The binder covers a largely acidic stretch of an HD domain-containing protein, where short helices and the loops between them expose carboxylates, open backbone and a few hydrophobic side chains, with basic residues along one edge. All structures and binding effects described here are computed, not measured.

Target sequence: MTDLSDLSGLLARAIAIAASAHQNQRDRSNAPYILHPLRMMMRGQTLEEQIVAVLHDVVEDSDWTLEQLADEGFPSEIVDAIACLTRCEQESYDEFIARILSNSLATRVKRYDLEDNMTLTRLGQLTNKDMERLHRYHTAYQRIMAKLNDQLMVQATNVDVSKV

Starting minibinder: SDADIRIQLAFADQLIQDPDSIRGGYGRGDDDDEDRERRRRTPEAIARRRRKGLENLPYMRRQRRRLLALL

Co-folded model of the target and the binder:
Amino acid sequence: MTDLSDLSGLLARAIAIAASAHQNQRDRSNAPYILHPLRMMMRGQTLEEQIVAVLHDVVEDSDWTLEQLADEGFPSEIVDAIACLTRCEQESYDEFIARILSNSLATRVKRYDLEDNMTLTRLGQLTNKDMERLHRYHTAYQRIMAKLNDQLMVQATNVDVSKV
Amino acid sequence: SDADIRIQLAFADQLIQDPDSIRGGYGRGDDDDEDRERRRRTPEAIARRRRKGLENLPYMRRQRRRLLALL
């Protein structure tokens, strides 16, 4: 198990990678794209979540590869989650969400991603394409939250049983 | 769960079989963006995706081995 001090250094490295990878990218509102993964990172409740959140688009949006991330020393748990968060060309959005749901860390980080992407106050004029995208995100969000709520119910039940 | 592991195995198998299927940064959030869709289909984008996919193969093969060991 990677200890806390190793993960803290890896978080700093992850921030550096993401800042460099996204440095010339803009979001749909013409703000620096790097602010999106940073907001997600601040939502993270563990160092693993924070590392995955800040890196979640680096493979999709830059020349970085999963192998390069592994070579940087990121544990397989983290690289596997980033892989789950990177869509494939012939994968439907629903298939992509199903694959994310198969990985607990990816599921938790996808919640932060969808919450940030659905924040209407950062959008300008809402187009029909914006509304279609928001509907798709909200549908995926319902699936994510249902999975997370099911996991919380299982954890609570297992803890109660073990204390008896 | 075994079902989750099998979903992840199917993903690893897909990328080993077709390495350039992983997206190179233009298919999320902005799927409806015609300019991003066009950039994904340029010869440069296709070549970039193939290079990245081939570089990912050692990782995908290691992931596949780890997942099989859990079953």
């Amino acid at each position: 198990m990677t200890d806390l001090s190793d993960l803290s250094g890896l978080l700093a490295r992850a921030i550096a990678i993401a800042a460099s990878a996204h440095q010339n990218q803009r979001d749909r509102s013409n703000a620096p794209y790097i602010l999106h993964p940073l907001r997600m990172m601040m939502r993270g409740q563990t160092l693993e979540e924070q590392i995955v959140a800040v890196l979640h688009d680096v493979v999709e949006d830059s020349d970085w590869t999963l192998e390069q991330l592994a070579d940087e020393g990121f544990p397989s748990e983290i690289v596997d989650a980033i892989a789950c968060l990177t869509r494939c060309e012939q994968e439907s959005y629903d298939e992509f969400i199903a694959r994310i749901l198969s990985n607990s860390l990816a599921t938790r980080v996808k919640r932060y991603d969808l919450e940030d992407n659905m924040t209407l106050t950062r959008l300008g004029q809402l187009t029909n394409k914006d509304m279609e995208r928001l509907h798709r995100y909200h549908t995926a969000y319902q699936r994510i939250m249902a999975k997370l709520n099911d996991q919380l119910m299982v954890q609570a039940t297992n803890v109660d049983v073990s204390k008896v | 769960s075994d079902a989750d592991i099998r979903i992840q195995l199917a993903f690893a198998d897909q990328l080993i079989q077709d390495p350039d299927s992983i997206r190179g940064g233009y298919g999320r959030g902005d799927d409806d963006d015609e300019d991003r869709e066009r950039r994904r289909r340029t010869p440069e984008a296709i070549a970039r995706r193939r290079r990245k996919g081939l570089e990912n193969l050692p990782y995908m093969r290691r992931q596949r081995r780890r997942l099989l060991a859990l079953l």

The binder meets this surface with its first helix, the long loop that follows, and its third helix. Each step makes substitutions in the best design so far and is compared with it.

With histidine in place of Asp18 and isoleucine in place of Lys52, the binder is expected to hold the target as well as the starting design does. Loop position 18 makes no lasting contact either way. In the third helix, isoleucine keeps touching the target's Thr65 but cannot replace the lysine's hydrogen bonds to the backbone of Val59, Ser62 and Trp64, which seem dispensable.

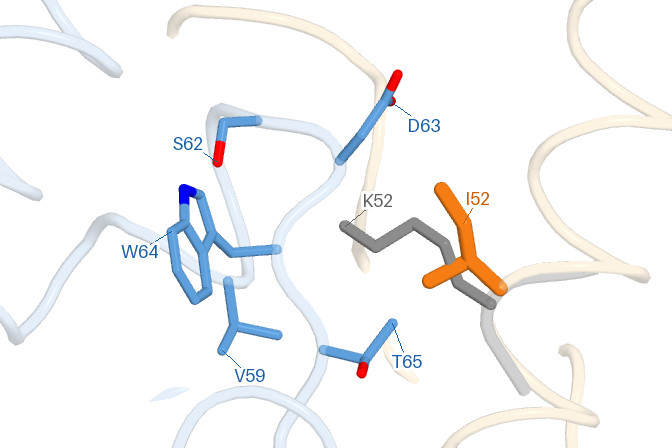
Isoleucine (orange) in place of Lys52 (gray), with target residues Val59 and Ser62 to Thr65 in blue. Throughout, dashed lines are the polar contacts of just the one model drawn; the discussion ignores those that don't recur across predictions.

Isoleucine in place of Leu15 with proline in place of Glu55 is predicted to bind much less avidly. Ile15 sits closer against the target's Cys88, but Pro55 loses the target's Gln68, and binder Arg23 loses its backbone pairing with the target's Arg87. Proline lacks an amide hydrogen and may distort the third helix.

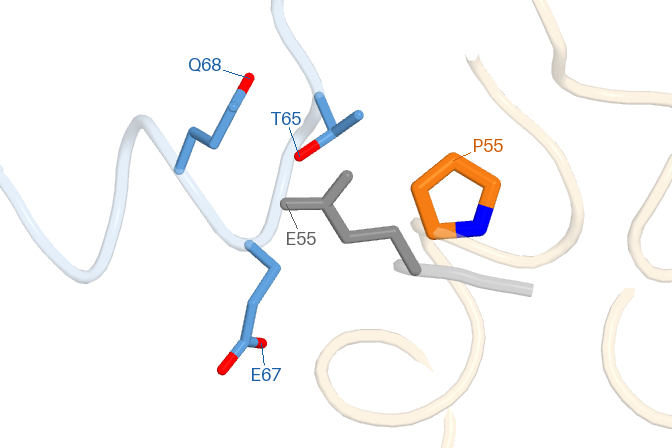
Proline in place of Glu55, with the target's Thr65, Glu67 and Gln68.

Per the model, threonine in place of Ser21 with tyrosine in place of Arg48 probably leaves affinity unchanged. Thr21 preserves the loop's backbone hydrogen bond to the target's Glu89. Tyr48 trades a salt bridge to the target's Asp63 for a hydrogen bond, so a neutral donor may suffice.

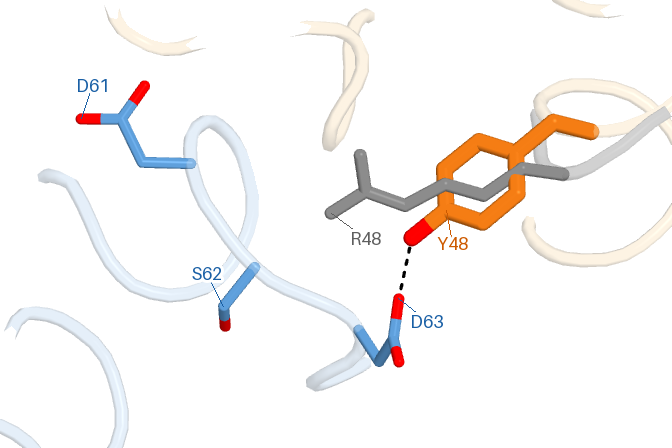
Tyrosine in place of Arg48, with the target's Asp61, Ser62 and Asp63.

A variant with phenylalanine in place of both Leu15 and Ile22, methionine in place of Arg48 and histidine in place of Asn56 is predicted to engage the target less strongly. Phe15 finds no steady partner, while Phe22 still rests on the target's Thr86. Met48 gives up the salt bridge to the target's Asp63, and His56 bonds to the backbone of its Leu66 but no longer Glu67. These polar losses may add up.

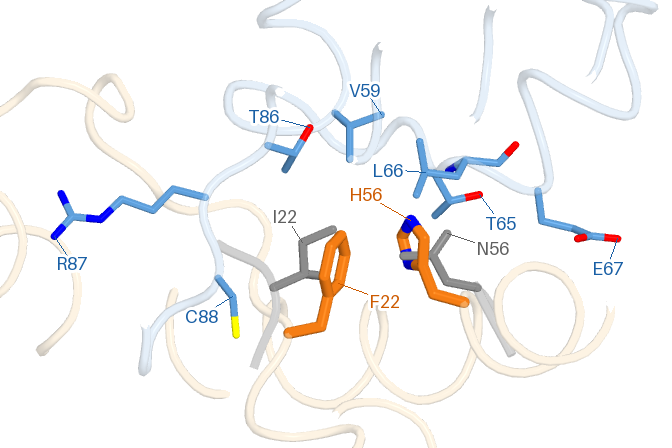
Phenylalanine in place of Ile22 and histidine in place of Asn56, with the target's Thr65 to Glu67 and Thr86 to Cys88.

Valine in place of Asp4, methionine in place of Leu15, asparagine in place of Ser21 and tryptophan in place of Tyr59 are together expected to weaken binding greatly. Val4 drops a salt bridge to the target's Lys147, Met15 stays peripheral, and Asn21 adds hydrogen bonds to the target's backbone. Trp59 reaches the target's Ala83 but loses the tyrosine's hydrogen bonds to Asp80. Binder Phe11 also leaves Ala83, perhaps crowded out by the larger ring.

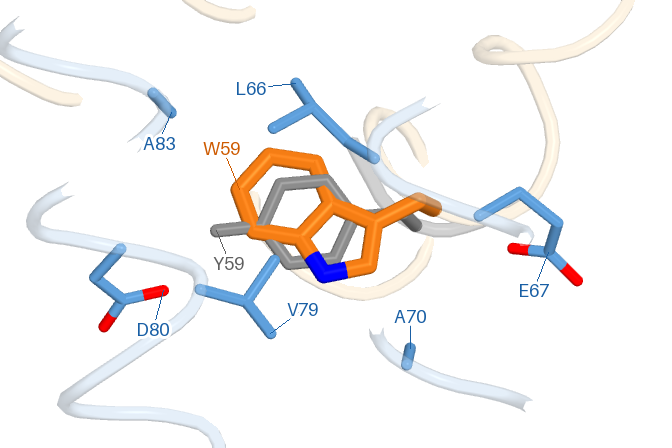
Tryptophan in place of Tyr59, with the target's Leu66, Val79, Asp80 and Ala83.

With glutamine in place of Ile7 and valine in place of Tyr59, the binder is predicted to bind about as well. Gln7, in the first helix, keeps contact with the target's Arg99 and Ser102. Val59 stays against the target's Leu66 and Glu67 but falls short of Val79 and Asp80, suggesting that the bonds to Asp80 are not essential.

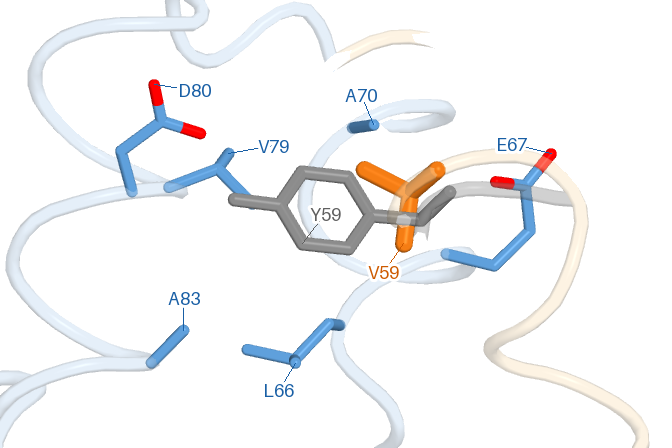
Valine in place of Tyr59, with the target's Leu66, Glu67, Val79 and Asp80.

Per the model, alanine in place of Asp4 with tyrosine in place of Arg36 probably boosts affinity, and this becomes the best design so far. Ala4 still touches the target's Ser102, without the salt bridge to Lys147. In the second helix, where the arginine had no steady partner, Tyr36 only grazes the target's Glu60. The contacts do not explain the gain.

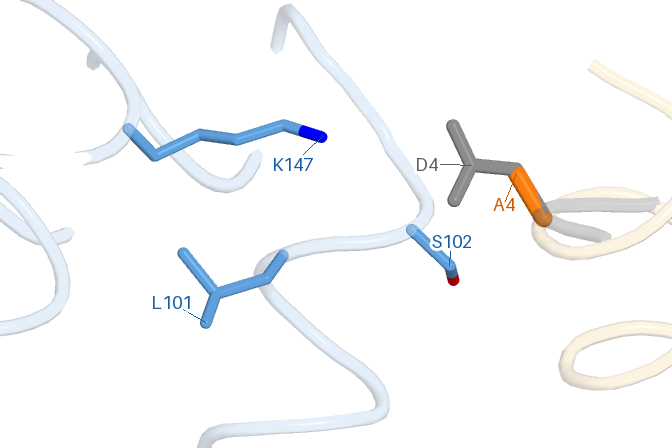
Alanine in place of Asp4, with the target's Leu101, Ser102 and Lys147.

Tyrosine in place of Ile22 with tryptophan in place of Tyr59 is predicted to engage the target far less strongly. Tyr22 adds the target's Val59 to its Thr86 contact, while Trp59 again gains the target's Ala83 and loses the hydrogen bonds to Asp80. Binder Arg49 loses its salt bridge to the target's Glu89. The extra bulk may disturb the fit nearby.

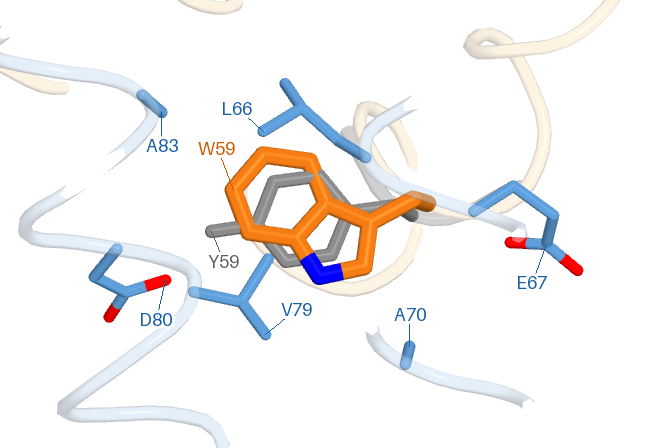
Tryptophan in place of Tyr59, with the target's Leu66, Glu67, Asp80 and Ala83.

The variant with leucine in place of Arg28 and tryptophan in place of Tyr59 is expected to bind less tightly. In the loop, Leu28 keeps the target's Tyr33 but loses Gln25 and the salt bridge to Asp61. Trp59 sits as before. Its recurrence in weaker predictions suggests it is too large, though it never appears alone.

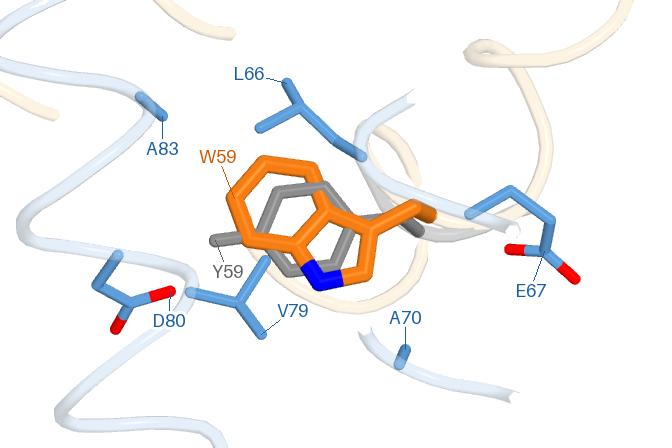
Tryptophan in place of Tyr59, with the target's Leu66, Ala70, Val79 and Asp80.

Threonine in place of Ile7 with proline in place of Arg28 is predicted to bind more avidly, and both are carried forward. Thr7 keeps the target's Ser102 and releases Arg99. Pro28 forms no salt bridge but, unlike leucine, nestles against the target's Gln25, Tyr33 and Asp61 together. Binder Asp30 switches from the target's Arg28 to its Arg87. Proline may stiffen this glycine-rich loop in a useful shape.

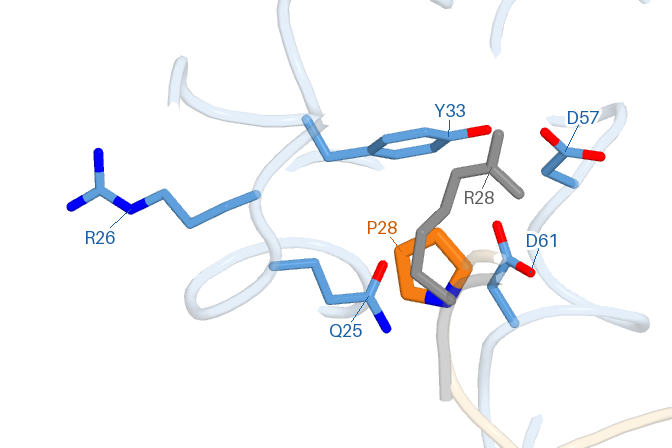
Proline in place of Arg28, with the target's Gln25, Tyr33 and Asp61.

Per the model, glycine in place of both Ala4 and Ser21, threonine in place of Ile22 and arginine in place of Glu55 probably lower affinity sharply. The binder shifts on the target. Gly4 and Gly21 keep only faint contacts, the backbone bond to the target's Glu89 disappears, Thr22 leaves the target's Thr86, and Arg55 loses its Gln68. A floppier, less hydrophobic loop may anchor poorly.

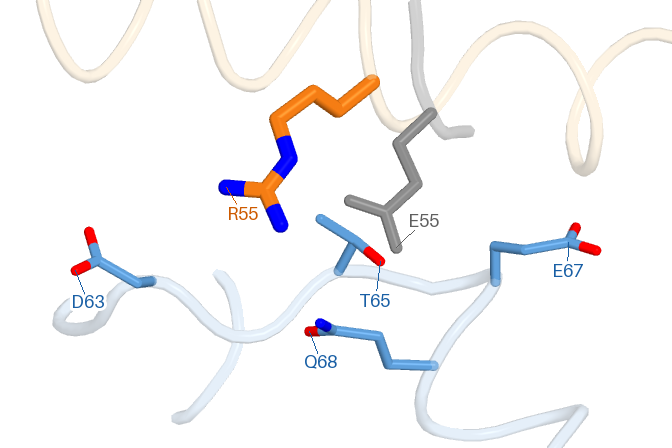
Arginine in place of Glu55, with the target's Asp63, Thr65, Glu67 and Gln68.

With alanine in place of Gly24 and phenylalanine in place of Met60, the binder is predicted to engage the target just as strongly. Ala24, like the glycine, only skims the target's Val59 and Glu60. Phe60 makes fuller hydrophobic contact with the target's Leu66, but binder Gly25 loses a backbone bond to the target's Ser62, and the effects may cancel.

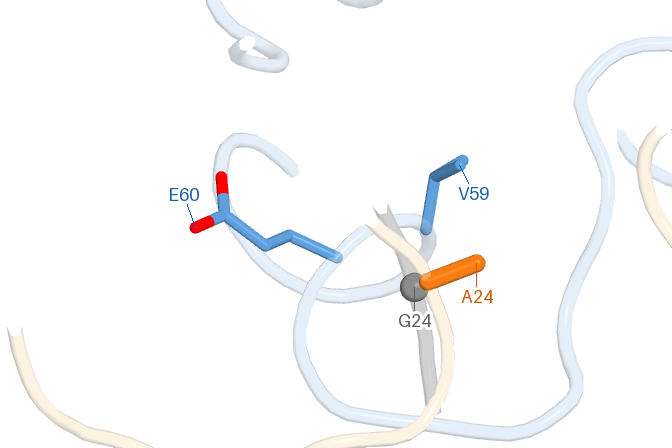
Alanine in place of Gly24, with the target's Val59 and Glu60.

Isoleucine in place of Ser21 with leucine in place of Asp30 is expected to bind less tightly. Ile21 keeps the backbone bond to the target's Glu89 and adds contact with Cys88. Leu30 lies against the target's Arg28 and Arg133, forfeiting salt bridges to Arg87 and Arg136 and a hydrogen bond to Tyr137. Removing a carboxylate from this basic patch is the likelier cause.

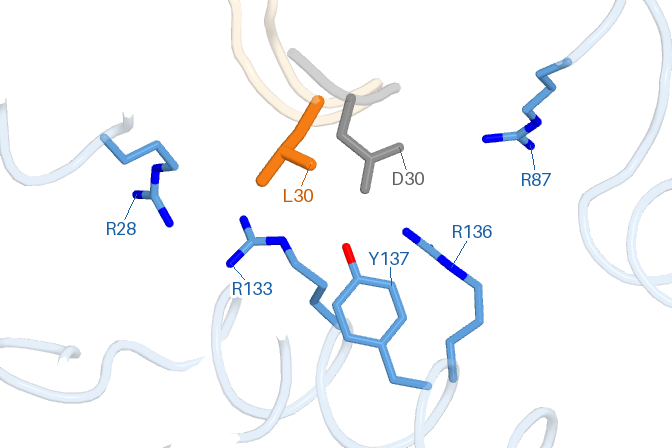
Leucine in place of Asp30, with the target's Arg28, Arg87, Arg133, Arg136 and Tyr137.

As modelled, the variant with phenylalanine in place of Tyr59 and serine in place of Arg62 is likely to bind about as well. Phe59 keeps a ring against the target's Leu66, Val79 and Asp80, and Ser62 gives up the salt bridge to its Glu67. Neither the hydroxyl nor that charge pair appears necessary.

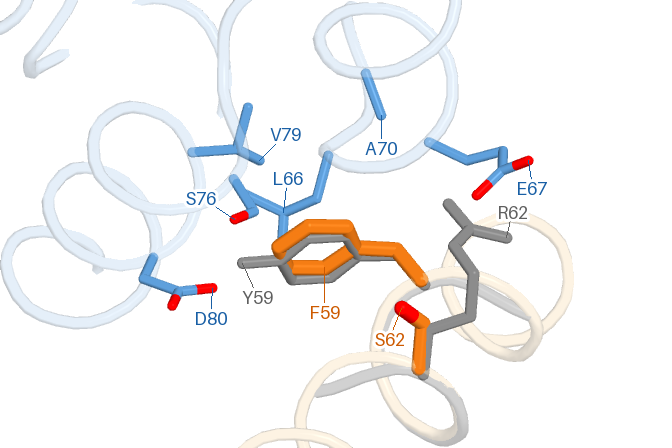
Phenylalanine in place of Tyr59 and serine in place of Arg62, with the target's Leu66, Glu67, Val79 and Asp80.

Per the model, serine in place of Ala4 with tyrosine in place of Arg40 probably lowers affinity greatly. Ser4 still touches the target's Ser102. Tyr40, in the second helix, loses the salt bridge to the target's Glu89, and binder Asp30 parts from the target's Arg87 and Arg136. Binder Arg41 takes over at Glu89, apparently without making up for the disruption.

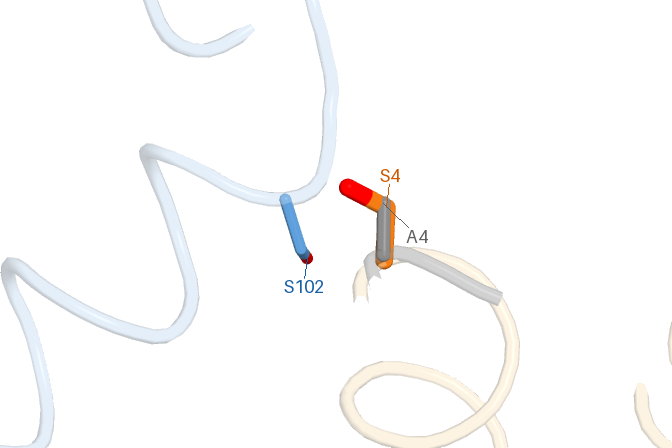
Serine in place of Ala4, with the target's Ser102.

Aspartate in place of Ala4, arginine in place of both Gln14 and Pro28, and alanine in place of Arg40 give a variant predicted to engage the target less strongly. Asp4 does not regain the target's Lys147, Arg14 stays marginal, and the restored Arg28 touches only the target's Tyr33. Ala40 cannot pair with the target's Glu89, and binder Asp30 again loses the target's Arg87, hinting that Arg40 helps position the loop.

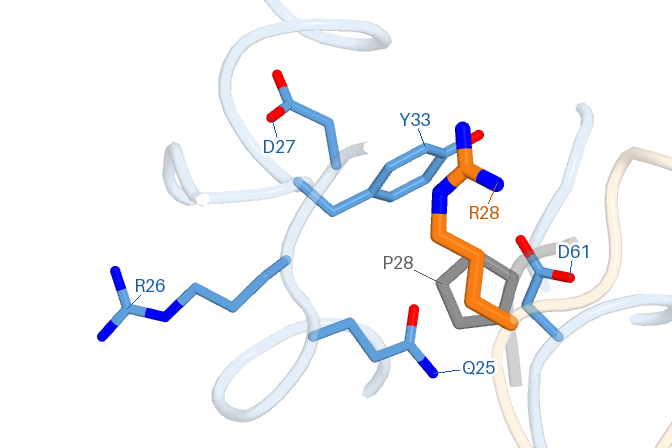
Arginine in place of Pro28, with the target's Gln25, Tyr33 and Asp61.

With histidine in place of Asp18, leucine in place of both Ile22 and Gln63, and phenylalanine in place of Met60, the binder is expected to hold the target more tightly, and all are kept. His18 has no steady partner, Leu22 retains the target's Thr86, and Leu63 draws back from its Asp80. Phe60 settles against the target's Leu66, and binder Tyr59 reaches Ala83. Better hydrophobic packing may help, but His18 and Phe60 each appeared earlier without a predicted gain, so no single substitution earns the credit.

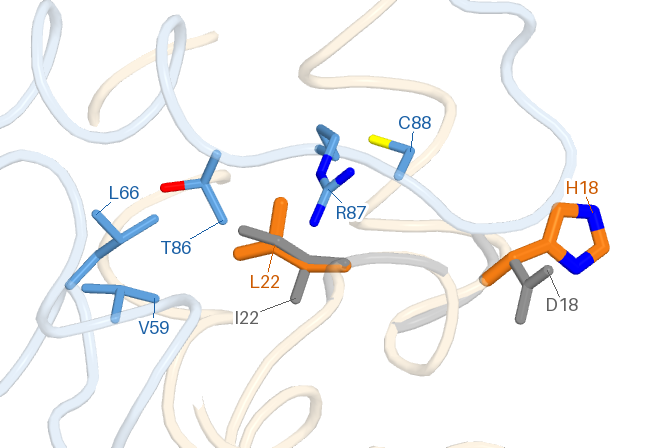
Leucine in place of Ile22 and histidine in place of Asp18, with the target's Val59, Leu66 and Thr86 to Cys88.

Methionine in place of Gln8 with leucine in place of Lys52 is predicted to bind about as well. Met8 exchanges a hydrogen bond to the backbone of the target's Ser102 for contact with Cys84. Leu52 stays against the target's Asp63 and Thr65, and the lysine's hydrogen bonds again seem expendable.

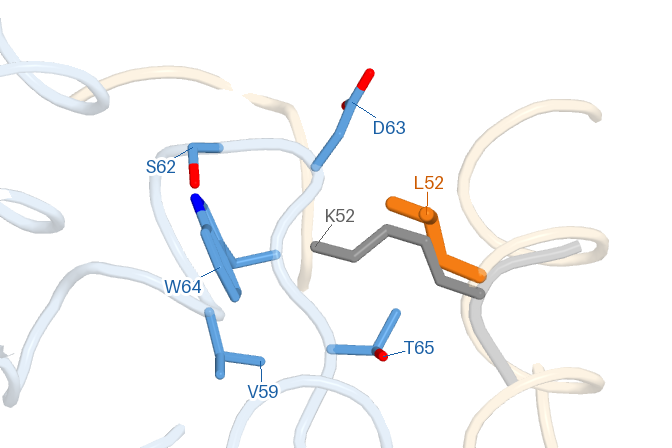
Leucine in place of Lys52, with the target's Val59 and Ser62 to Thr65.

Per the model, leucine in place of both Gln8 and Arg66, alanine in place of Arg49 and methionine in place of Phe60 probably lower affinity severely. The variant cannot be placed reliably on the target, so its contacts are unknown. The replaced side chains bonded to the target's Ser102, paired with its Asp80 and Glu89, and covered its Leu66. Losing these together may leave too little to orient the binder.

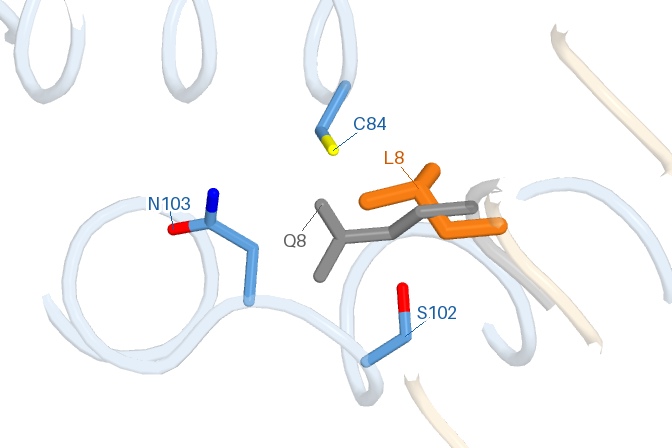
Leucine in place of Gln8, overlaid on the earlier design's pose, with the target's Cys84, Ser102 and Asn103.

The best design overall differs from the start by Ala4, Thr7, His18, Leu22, Pro28, Tyr36, Phe60 and Leu63. It is predicted to bind far better, with a confidently modelled interface.

Final sequence: SDAAIRTQLAFADQLIQHPDSLRGGYGPGDDDDEDYERRRRTPEAIARRRRKGLENLPYFRRLRRRLLALL

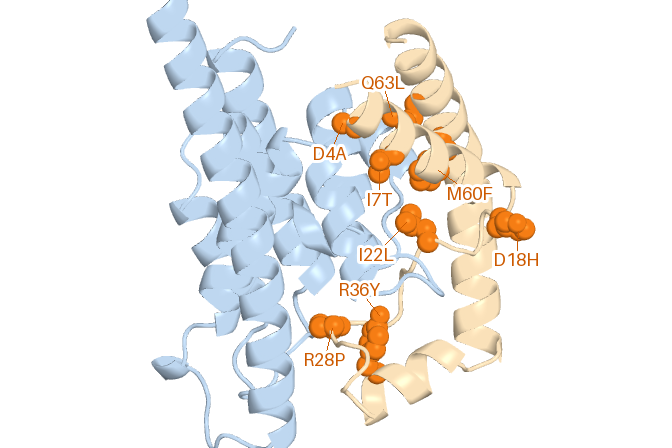
The final complex, with the target pale blue, the binder pale orange and side chains that differ from the start as orange spheres.

The predictions favor a binder that matches both charged regions of this target: Arg40 and Arg49 facing the target's Glu89, Arg66 facing its Asp80, and Asp30 and Asp32 among its arginines. They favor a loop whose backbone pairs with the target at binder positions 21, 23 and 25, with serine or threonine at 21, a branched aliphatic residue at 22 and proline at 28. Binder Phe11, Tyr59 and Phe60 supply hydrophobic contact around the target's Leu66, Ala83 and Cys88, and alanine suits position 4. Binder positions 48, 52 and 62 look more forgiving, and 59 accepts valine or phenylalanine.

The predictions disfavor tryptophan at 59, aromatic rings at 22, proline or arginine at 55, and removal of the charges at 30 or 40. Each of these was tried only alongside other substitutions, so the individual effects remain inferences.